Q: How can a nanobody grip a site that mixes aromatic rings with acidic and basic side chains? The target is a bacterial peptidoglycan-binding protein.

Target sequence: MTSRELFDRAIEVVLEHEGDTYTDNPVDRGGPTKFGIAQRWNPDLDVASLTRERAIEVYWERYWRGQRYEFLPEAIAIKVFDLAVNLGNKTAVTCLQRALQASGLRVVIDGILGTETCGAAEQADQKALMAALRSEAAGEYRLRVARSADQIVFQGGWLNRAYA

Starting nanobody: QVQLQESGGGLVQPGGSLRLSCAASGSISGNYLMGWYRQAPGKQRELVAAIYNPRIIYYADSVKGRFTISRDNAKNTVYLQMNSLKPEDTAVYYCTALQVALQEDYWGQGTQVTVSS

Structure prediction before any mutation:
């Protein structure tokens, strides 16, 4: 499976979660957002006018390419990418690394998707790793709410995403 | 970590041209959105031009047709060719490098461009 073929599967999951609603909520740290693409991190785009097709290419070029997701088992790659879209790349990879340790594999928890982390993910029991990864993601969402109580309105949706 | 250093600023008459350069201390051949911002006295910084690759280039409406951004990944350098300069282009120009997936941006110290009327 090519990196693009894996991405095409992963992006369908992401867009199912993100939908097509344009939001400009002042408490959103990323600013105006559509298809999960935030204006703050894409200052050269007109986020409000994004089409689905354009958004897919933004994800490919800016979020997927060069990040080594293609070196993970397919289900793990899709899950980590989906979490990275919402939690950020470093936090999502940290969740994976903690999940690998919980599955009995020794990795450095540095938030970097390197050869050590990818190799461990290939060796891990896939069902146990996915369960641990879902648990780590849920923990991150709960911590976000604990740190900022105004985020409670997102918790239900975030937990559904973590356990999906 | 990327360090950016701008050069090529200066004083120029209206209608003149300048070419700004931005040298990077590390490879920018990765997935960086390279950009130029400017800030005039008393105004907020504004994005003037950005380049991801030769097919993905942004210009602010106020500079379209007059400014050209380019990058040379082999030299780790980004350029801003500024033609038909106007007094309202007077500002400090900052080079930026943004790793979008990692939400990390780096900024140069800035270079002064002054267009005297």

A: It has to cover nonpolar surface without burying unpaired charges. All binding effects here are estimated from computed structures and have not been tested experimentally. Residues are numbered sequentially along each chain, not by an antibody scheme.

Q: What does the swap Tyr52Phe in the nanobody's CDR2 do?

A: Predicted affinity is higher, so this variant becomes the template, the design to build on and compare against. Phenylalanine gives up tyrosine's hydrogen bond to the backbone of target Glu61 but still rests against Glu61 and Arg62, suggesting that the ring matters more than the hydroxyl.

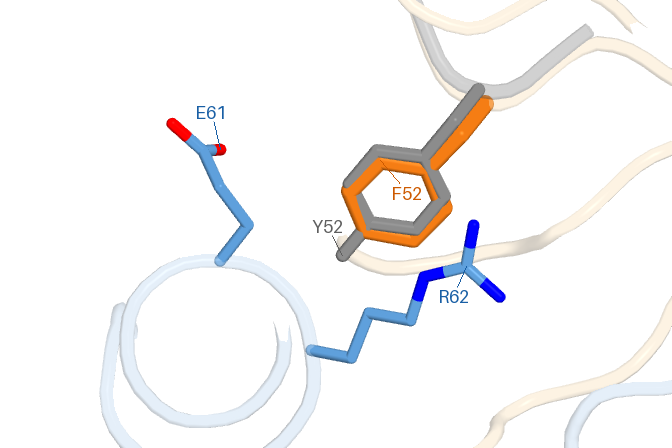
Tyr52Phe is shown beside target Glu61 and Arg62, with the old side chain gray, the new one orange and target residues blue. Here and below, any dashes link polar atoms that lie close in one sampled model; the text goes by what most predictions agree on, which may be fewer bonds.

Q: What about Gly30Ser and Asn31Gly in CDR1, with Val100Pro in CDR3?

A: Predicted affinity is about the same, and the template stays. Proline adds target Trp41 to valine's contacts with Arg62 and Tyr63, and binder Ala101 trades contact with target Gln67 for a backbone hydrogen bond to Asn89. Gly31 loses asparagine's bond to the target's Arg65 backbone, perhaps offsetting those gains. Position 30 has no lasting contact either way.

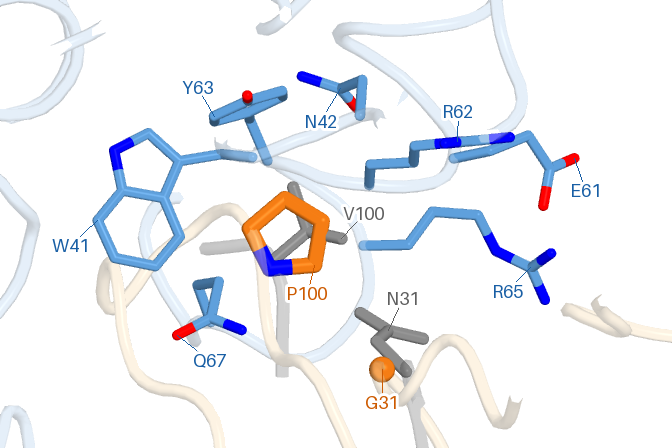
Val100Pro and Asn31Gly appear with target Trp41, Arg62, Tyr63 and Arg65.

Q: And Leu102Ile in CDR3?

A: The modelled interaction gets weaker, so leucine stays. Isoleucine keeps contact with target Asn89 and adds Lys90, but binder Ala101 leaves target Tyr63, and binder Arg55 comes near the similarly charged target Arg65. Branching closer to the backbone may shift the fit.

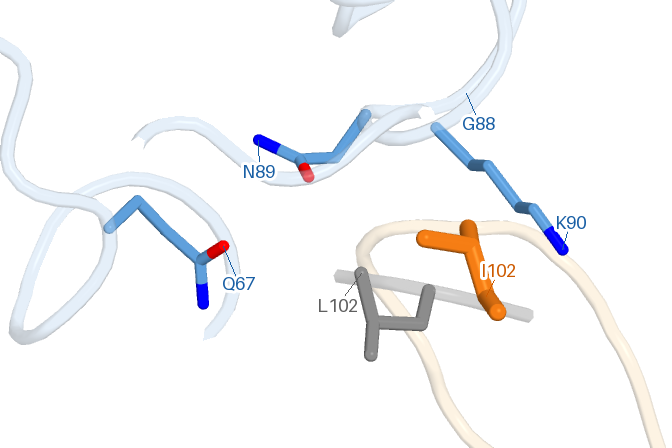
Leu102Ile is drawn beside target Asn89 and Lys90.

Q: How do Asn31Met, Tyr58Trp and Leu98Pro fare, one in each CDR?

A: They are predicted to destabilize the complex greatly and are dropped. In the template, Asn31 bonds to the target's Arg65 backbone, Tyr58 meets target Asp44, and Leu98 covers target Trp41 and Pro43. The variant cannot be placed reliably, so its contacts offer no explanation.

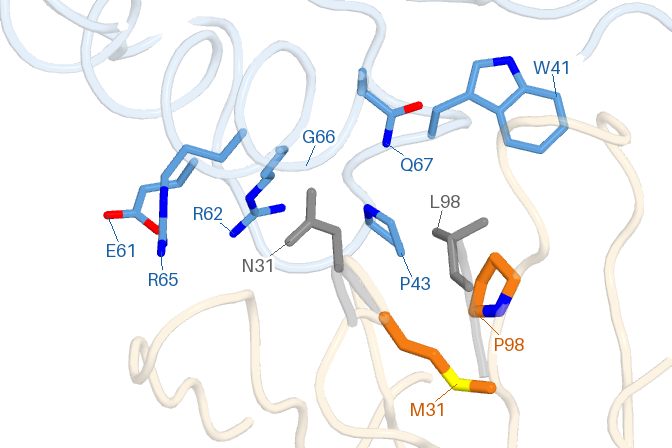
Leu98Pro and Asn31Met are overlaid on the template's pose near target Trp41, Pro43 and Arg65.

Q: What follows from Phe52Gly and Arg55Leu in CDR2, plus Gln99Asn in CDR3?

A: Predicted affinity is far lower, and the template stands. Glycine has no ring to lay against target Glu61 and Arg62, leucine cannot keep arginine's salt bridge to Glu61, and position 99 loses its faint touch on target Gln67. New contacts from binder Pro54 and Val100 apparently cannot compensate.

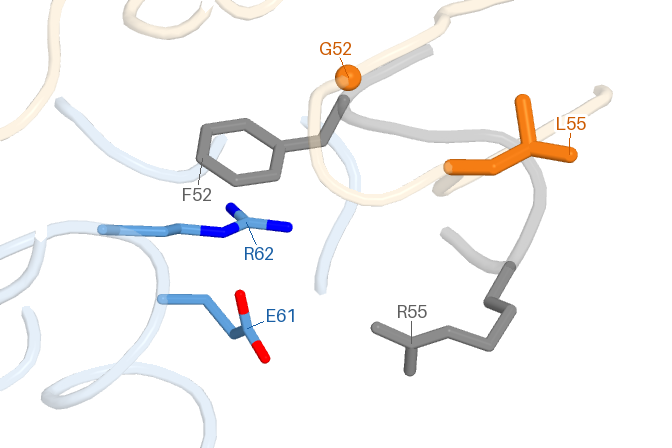
Phe52Gly and Arg55Leu are shown with target Glu61 and Arg62.

Q: What about Ile56Ser in CDR2, with Gln99His and Val100Pro?

A: The modelled interaction gets stronger, and all three enter the template. Pro100 again reaches target Trp41 as well as Arg62 and Tyr63; its rigid ring may suit those aromatic faces. Ser56 only grazes target Arg62, and His99 brushes target Trp41, Arg62 and Gln67, contacts as light as their predecessors'. No swap can take sole credit.

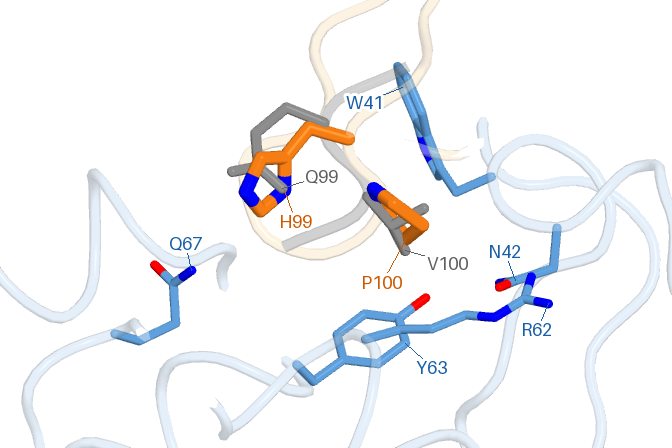
Val100Pro and Gln99His appear among target Trp41, Arg62, Tyr63 and Gln67.

Q: And Tyr58Phe, Ala101Asn and Leu102Pro?

A: Predicted affinity is much lower, so none is kept. The contacts do not explain it well: Phe58 still meets target Asp44, Pro102 still meets target Asn89, and Asn101 adds hydrogen bonds to target Tyr63, Gln67, Tyr69 and Asn89. Burying a polar amide, or constraining the loop with another proline, may cost more than those bonds return.

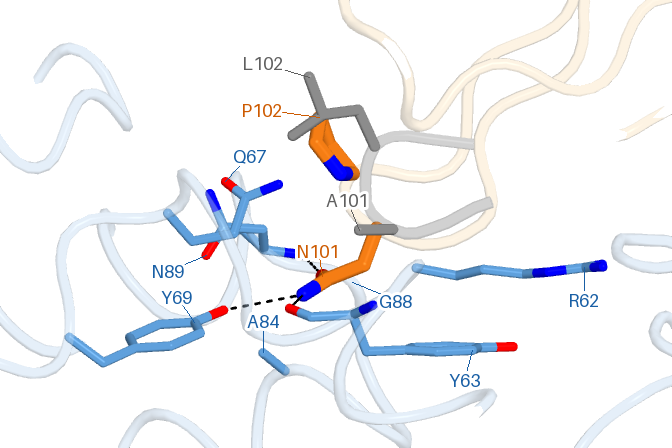
Ala101Asn and Leu102Pro are drawn with target Tyr63, Gln67, Tyr69 and Asn89.

Q: What does Tyr58Asn do alone?

A: The modelled interaction holds about steady, and tyrosine stays. Asparagine keeps contact with target Asp44 and bonds to the Pro43 backbone, while binder Leu98 slips off target Trp41. A ring seems dispensable at position 58.

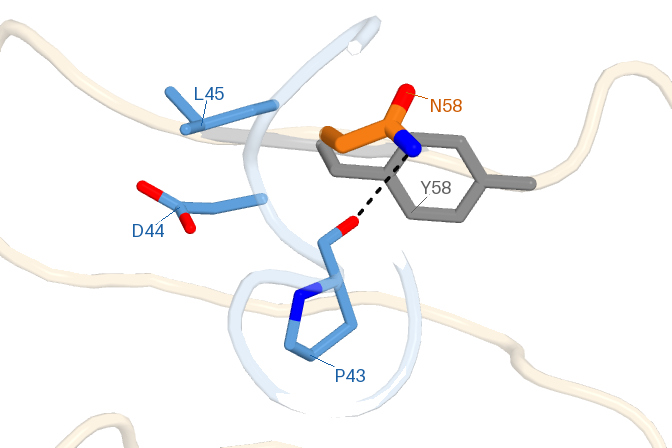
Tyr58Asn is shown near target Pro43 and Asp44, with the template overlaid on the variant's pose.

Q: How about Leu33Val in CDR1, Ala50Arg in CDR2 and Pro100Asn?

A: The modelled interaction gets far weaker, and the swaps are discarded. No trustworthy bound arrangement emerges, so the cause is uncertain. In the template, Leu33 lies against target Pro43 and Asp44, Ala50 skims that aspartate, and Pro100 sits against target Trp41, Arg62 and Tyr63. Arginine might crowd the interface, or asparagine might suit the aromatics poorly.

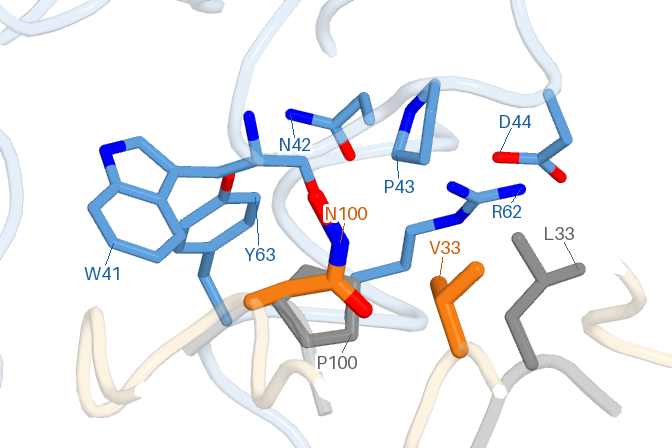
Pro100Asn and Leu33Val appear with target Trp41, Pro43, Asp44 and Tyr63.

Q: And Gln103Lys in CDR3?

A: Predicted affinity is essentially unchanged, so glutamine remains. Both side chains lean on target Trp41, and the added charge finds no evident partner.

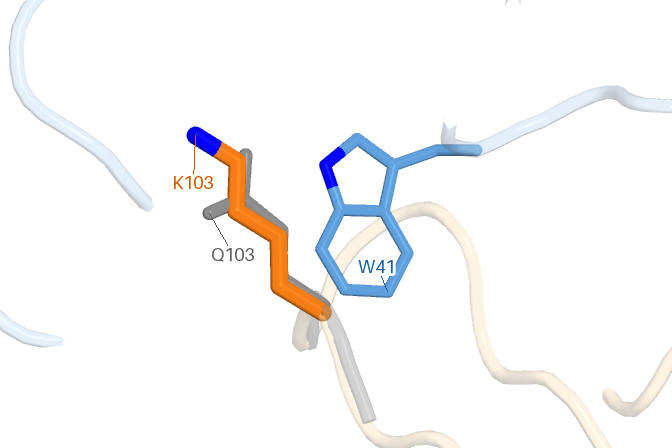
Gln103Lys is drawn beside target Trp41.

Q: What happens with Leu33Val, Leu98Ile and Leu102Asp?

A: This set is predicted to stabilize the complex and becomes the template. Val33 preserves contact with target Pro43 and Asp44, as Ile98 does with target Trp41 and Pro43. Where leucine simply touched target Asn89, Asp102 hydrogen-bonds to it and lies against Lys90, whose positive charge plausibly suits an acid. Binder Ala50 and Ser56 also engage target Asp44 more closely, so the gain may be shared.

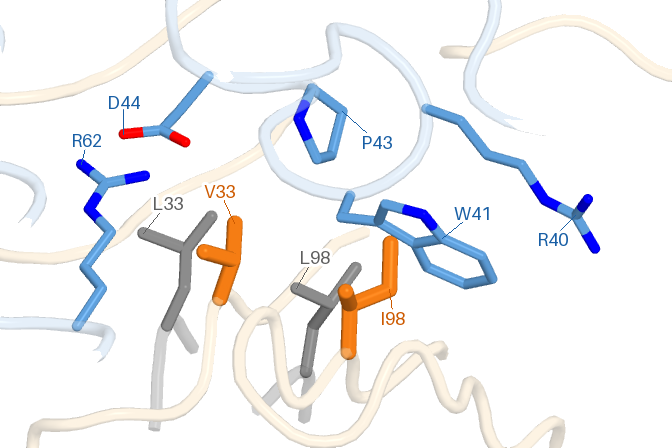
Leu33Val and Leu98Ile are shown with target Trp41, Pro43 and Asp44.

Q: What does Phe52Trp do?

A: Predicted affinity stays about level, and phenylalanine is retained. The larger ring covers the same target residues, Glu61 and Arg62, while binder Pro100 loses target Trp41. Extra bulk seems tolerated without paying off.

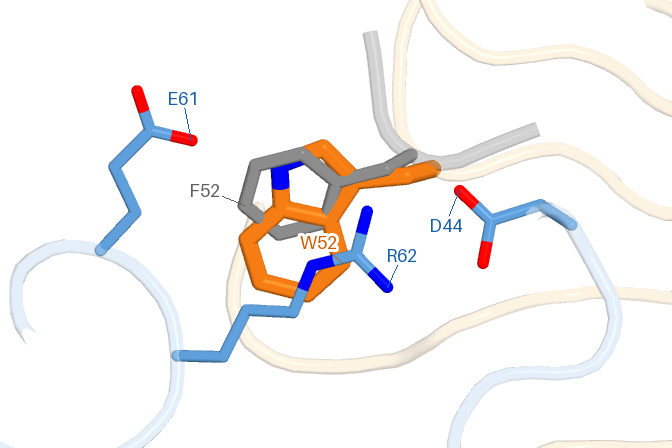
Phe52Trp appears beside target Glu61 and Arg62.

Q: And Phe52Leu, Ser56Thr and Tyr58Asp, all in CDR2?

A: They are predicted to destabilize the complex and are left out. Leu52 loses target Glu61 and scarcely reaches Arg62. Thr56 touches target Asp44 but lacks serine's hydrogen bonds to it and Arg62. Asp58 puts an acid against that same aspartate, possibly causing repulsion. Any of these could contribute.

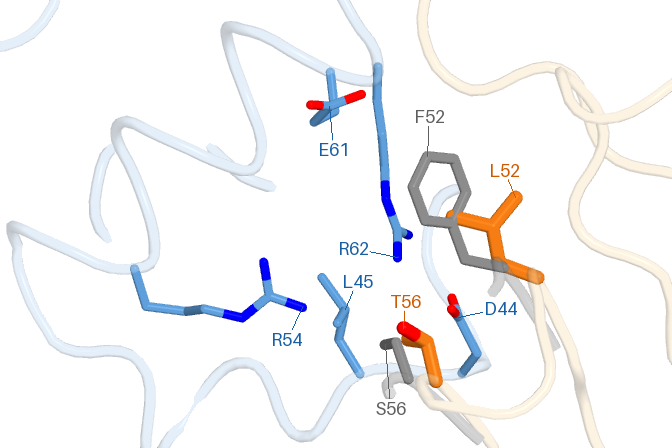
Ser56Thr and Phe52Leu are drawn with target Asp44, Glu61 and Arg62.

Q: What about Arg55Val, with Ile98Met and Asp105Glu in CDR3?

A: The modelled interaction is about as strong as before, so the template stays. Glu105 forms a salt bridge with target Arg40, where aspartate only brushed Trp41. Met98 keeps target Trp41 and Pro43 covered, and Val55 loses a marginal contact with target Glu61. The new ion pair brings no net gain in this combination.

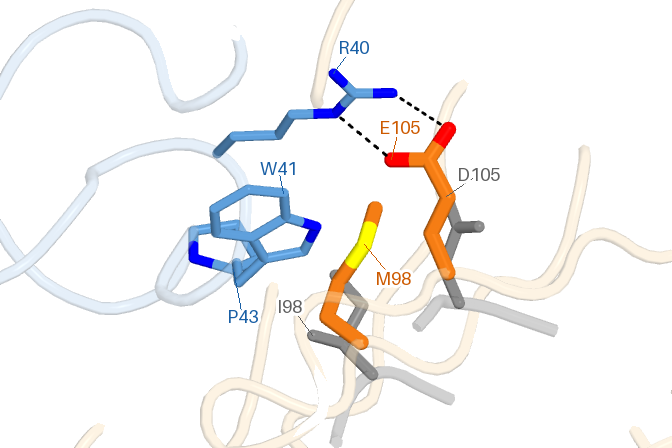
Ile98Met and Asp105Glu appear with target Arg40, Trp41 and Pro43.

Q: How do Ile98Leu, Ala101Gln and Asp102Tyr fare?

A: Predicted affinity is lower, and they are set aside. Leu98 keeps isoleucine's partners. Gln101 bonds to target Tyr63 and Tyr69, and Tyr102 to target Gln67, but both positions lose their hydrogen bonds to target Asn89. Binder Glu104 also loses its salt bridge to target Lys90. These losses may outweigh the new bonds.

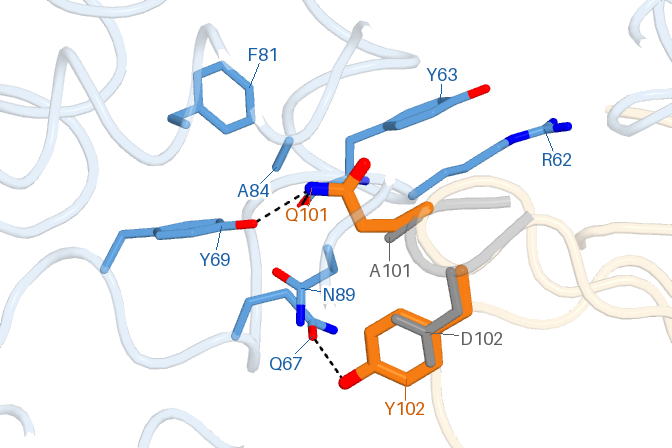
Ala101Gln and Asp102Tyr are shown with target Tyr63, Gln67, Tyr69 and Asn89.

Q: Which design is best overall?

A: The template carrying Leu33Val, Tyr52Phe, Ile56Ser, Leu98Ile, Gln99His, Val100Pro and Leu102Asp. Its predicted affinity is far higher than the starting nanobody's, and its interface is modelled with confidence.

Final sequence: QVQLQESGGGLVQPGGSLRLSCAASGSISGNYVMGWYRQAPGKQRELVAAIFNPRSIYYADSVKGRFTISRDNAKNTVYLQMNSLKPEDTAVYYCTAIHPADQEDYWGQGTQVTVSS

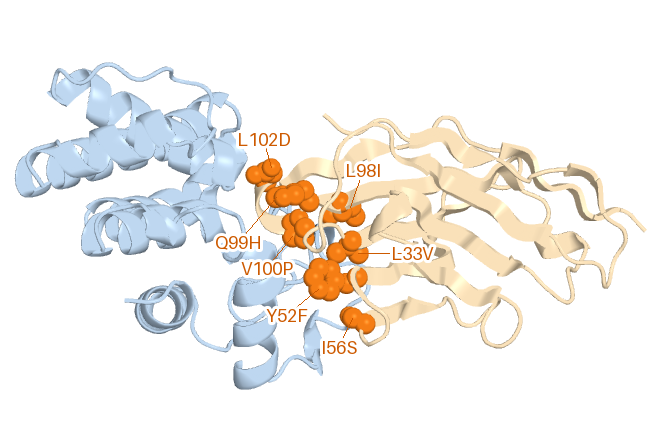
The whole complex shows the target pale blue and the binder pale orange, with side chains that differ from the start as orange spheres.

Q: So what does this target want from a binder?

A: The predictions favor nonpolar side chains at binder positions 33 and 98, around target Pro43, and an aromatic ring at 52 against target Glu61 and Arg62, with no hydroxyl needed. They also favor Pro100 against target Trp41 and Tyr63, Ser56 bonding to target Asp44 and Arg62, and Asp102 beside target Asn89 and Lys90, though each gains only alongside other swaps. Binder Asn31 holds the target's Arg65 backbone and binder Glu104 pairs with target Lys90, while positions 58 and 103 allow some variation.

They disfavor isoleucine at 102 and, less certainly because the swaps come in groups, losing the ring at 52 or replacing the small Ala101 with an amide side chain, even when that adds hydrogen bonds.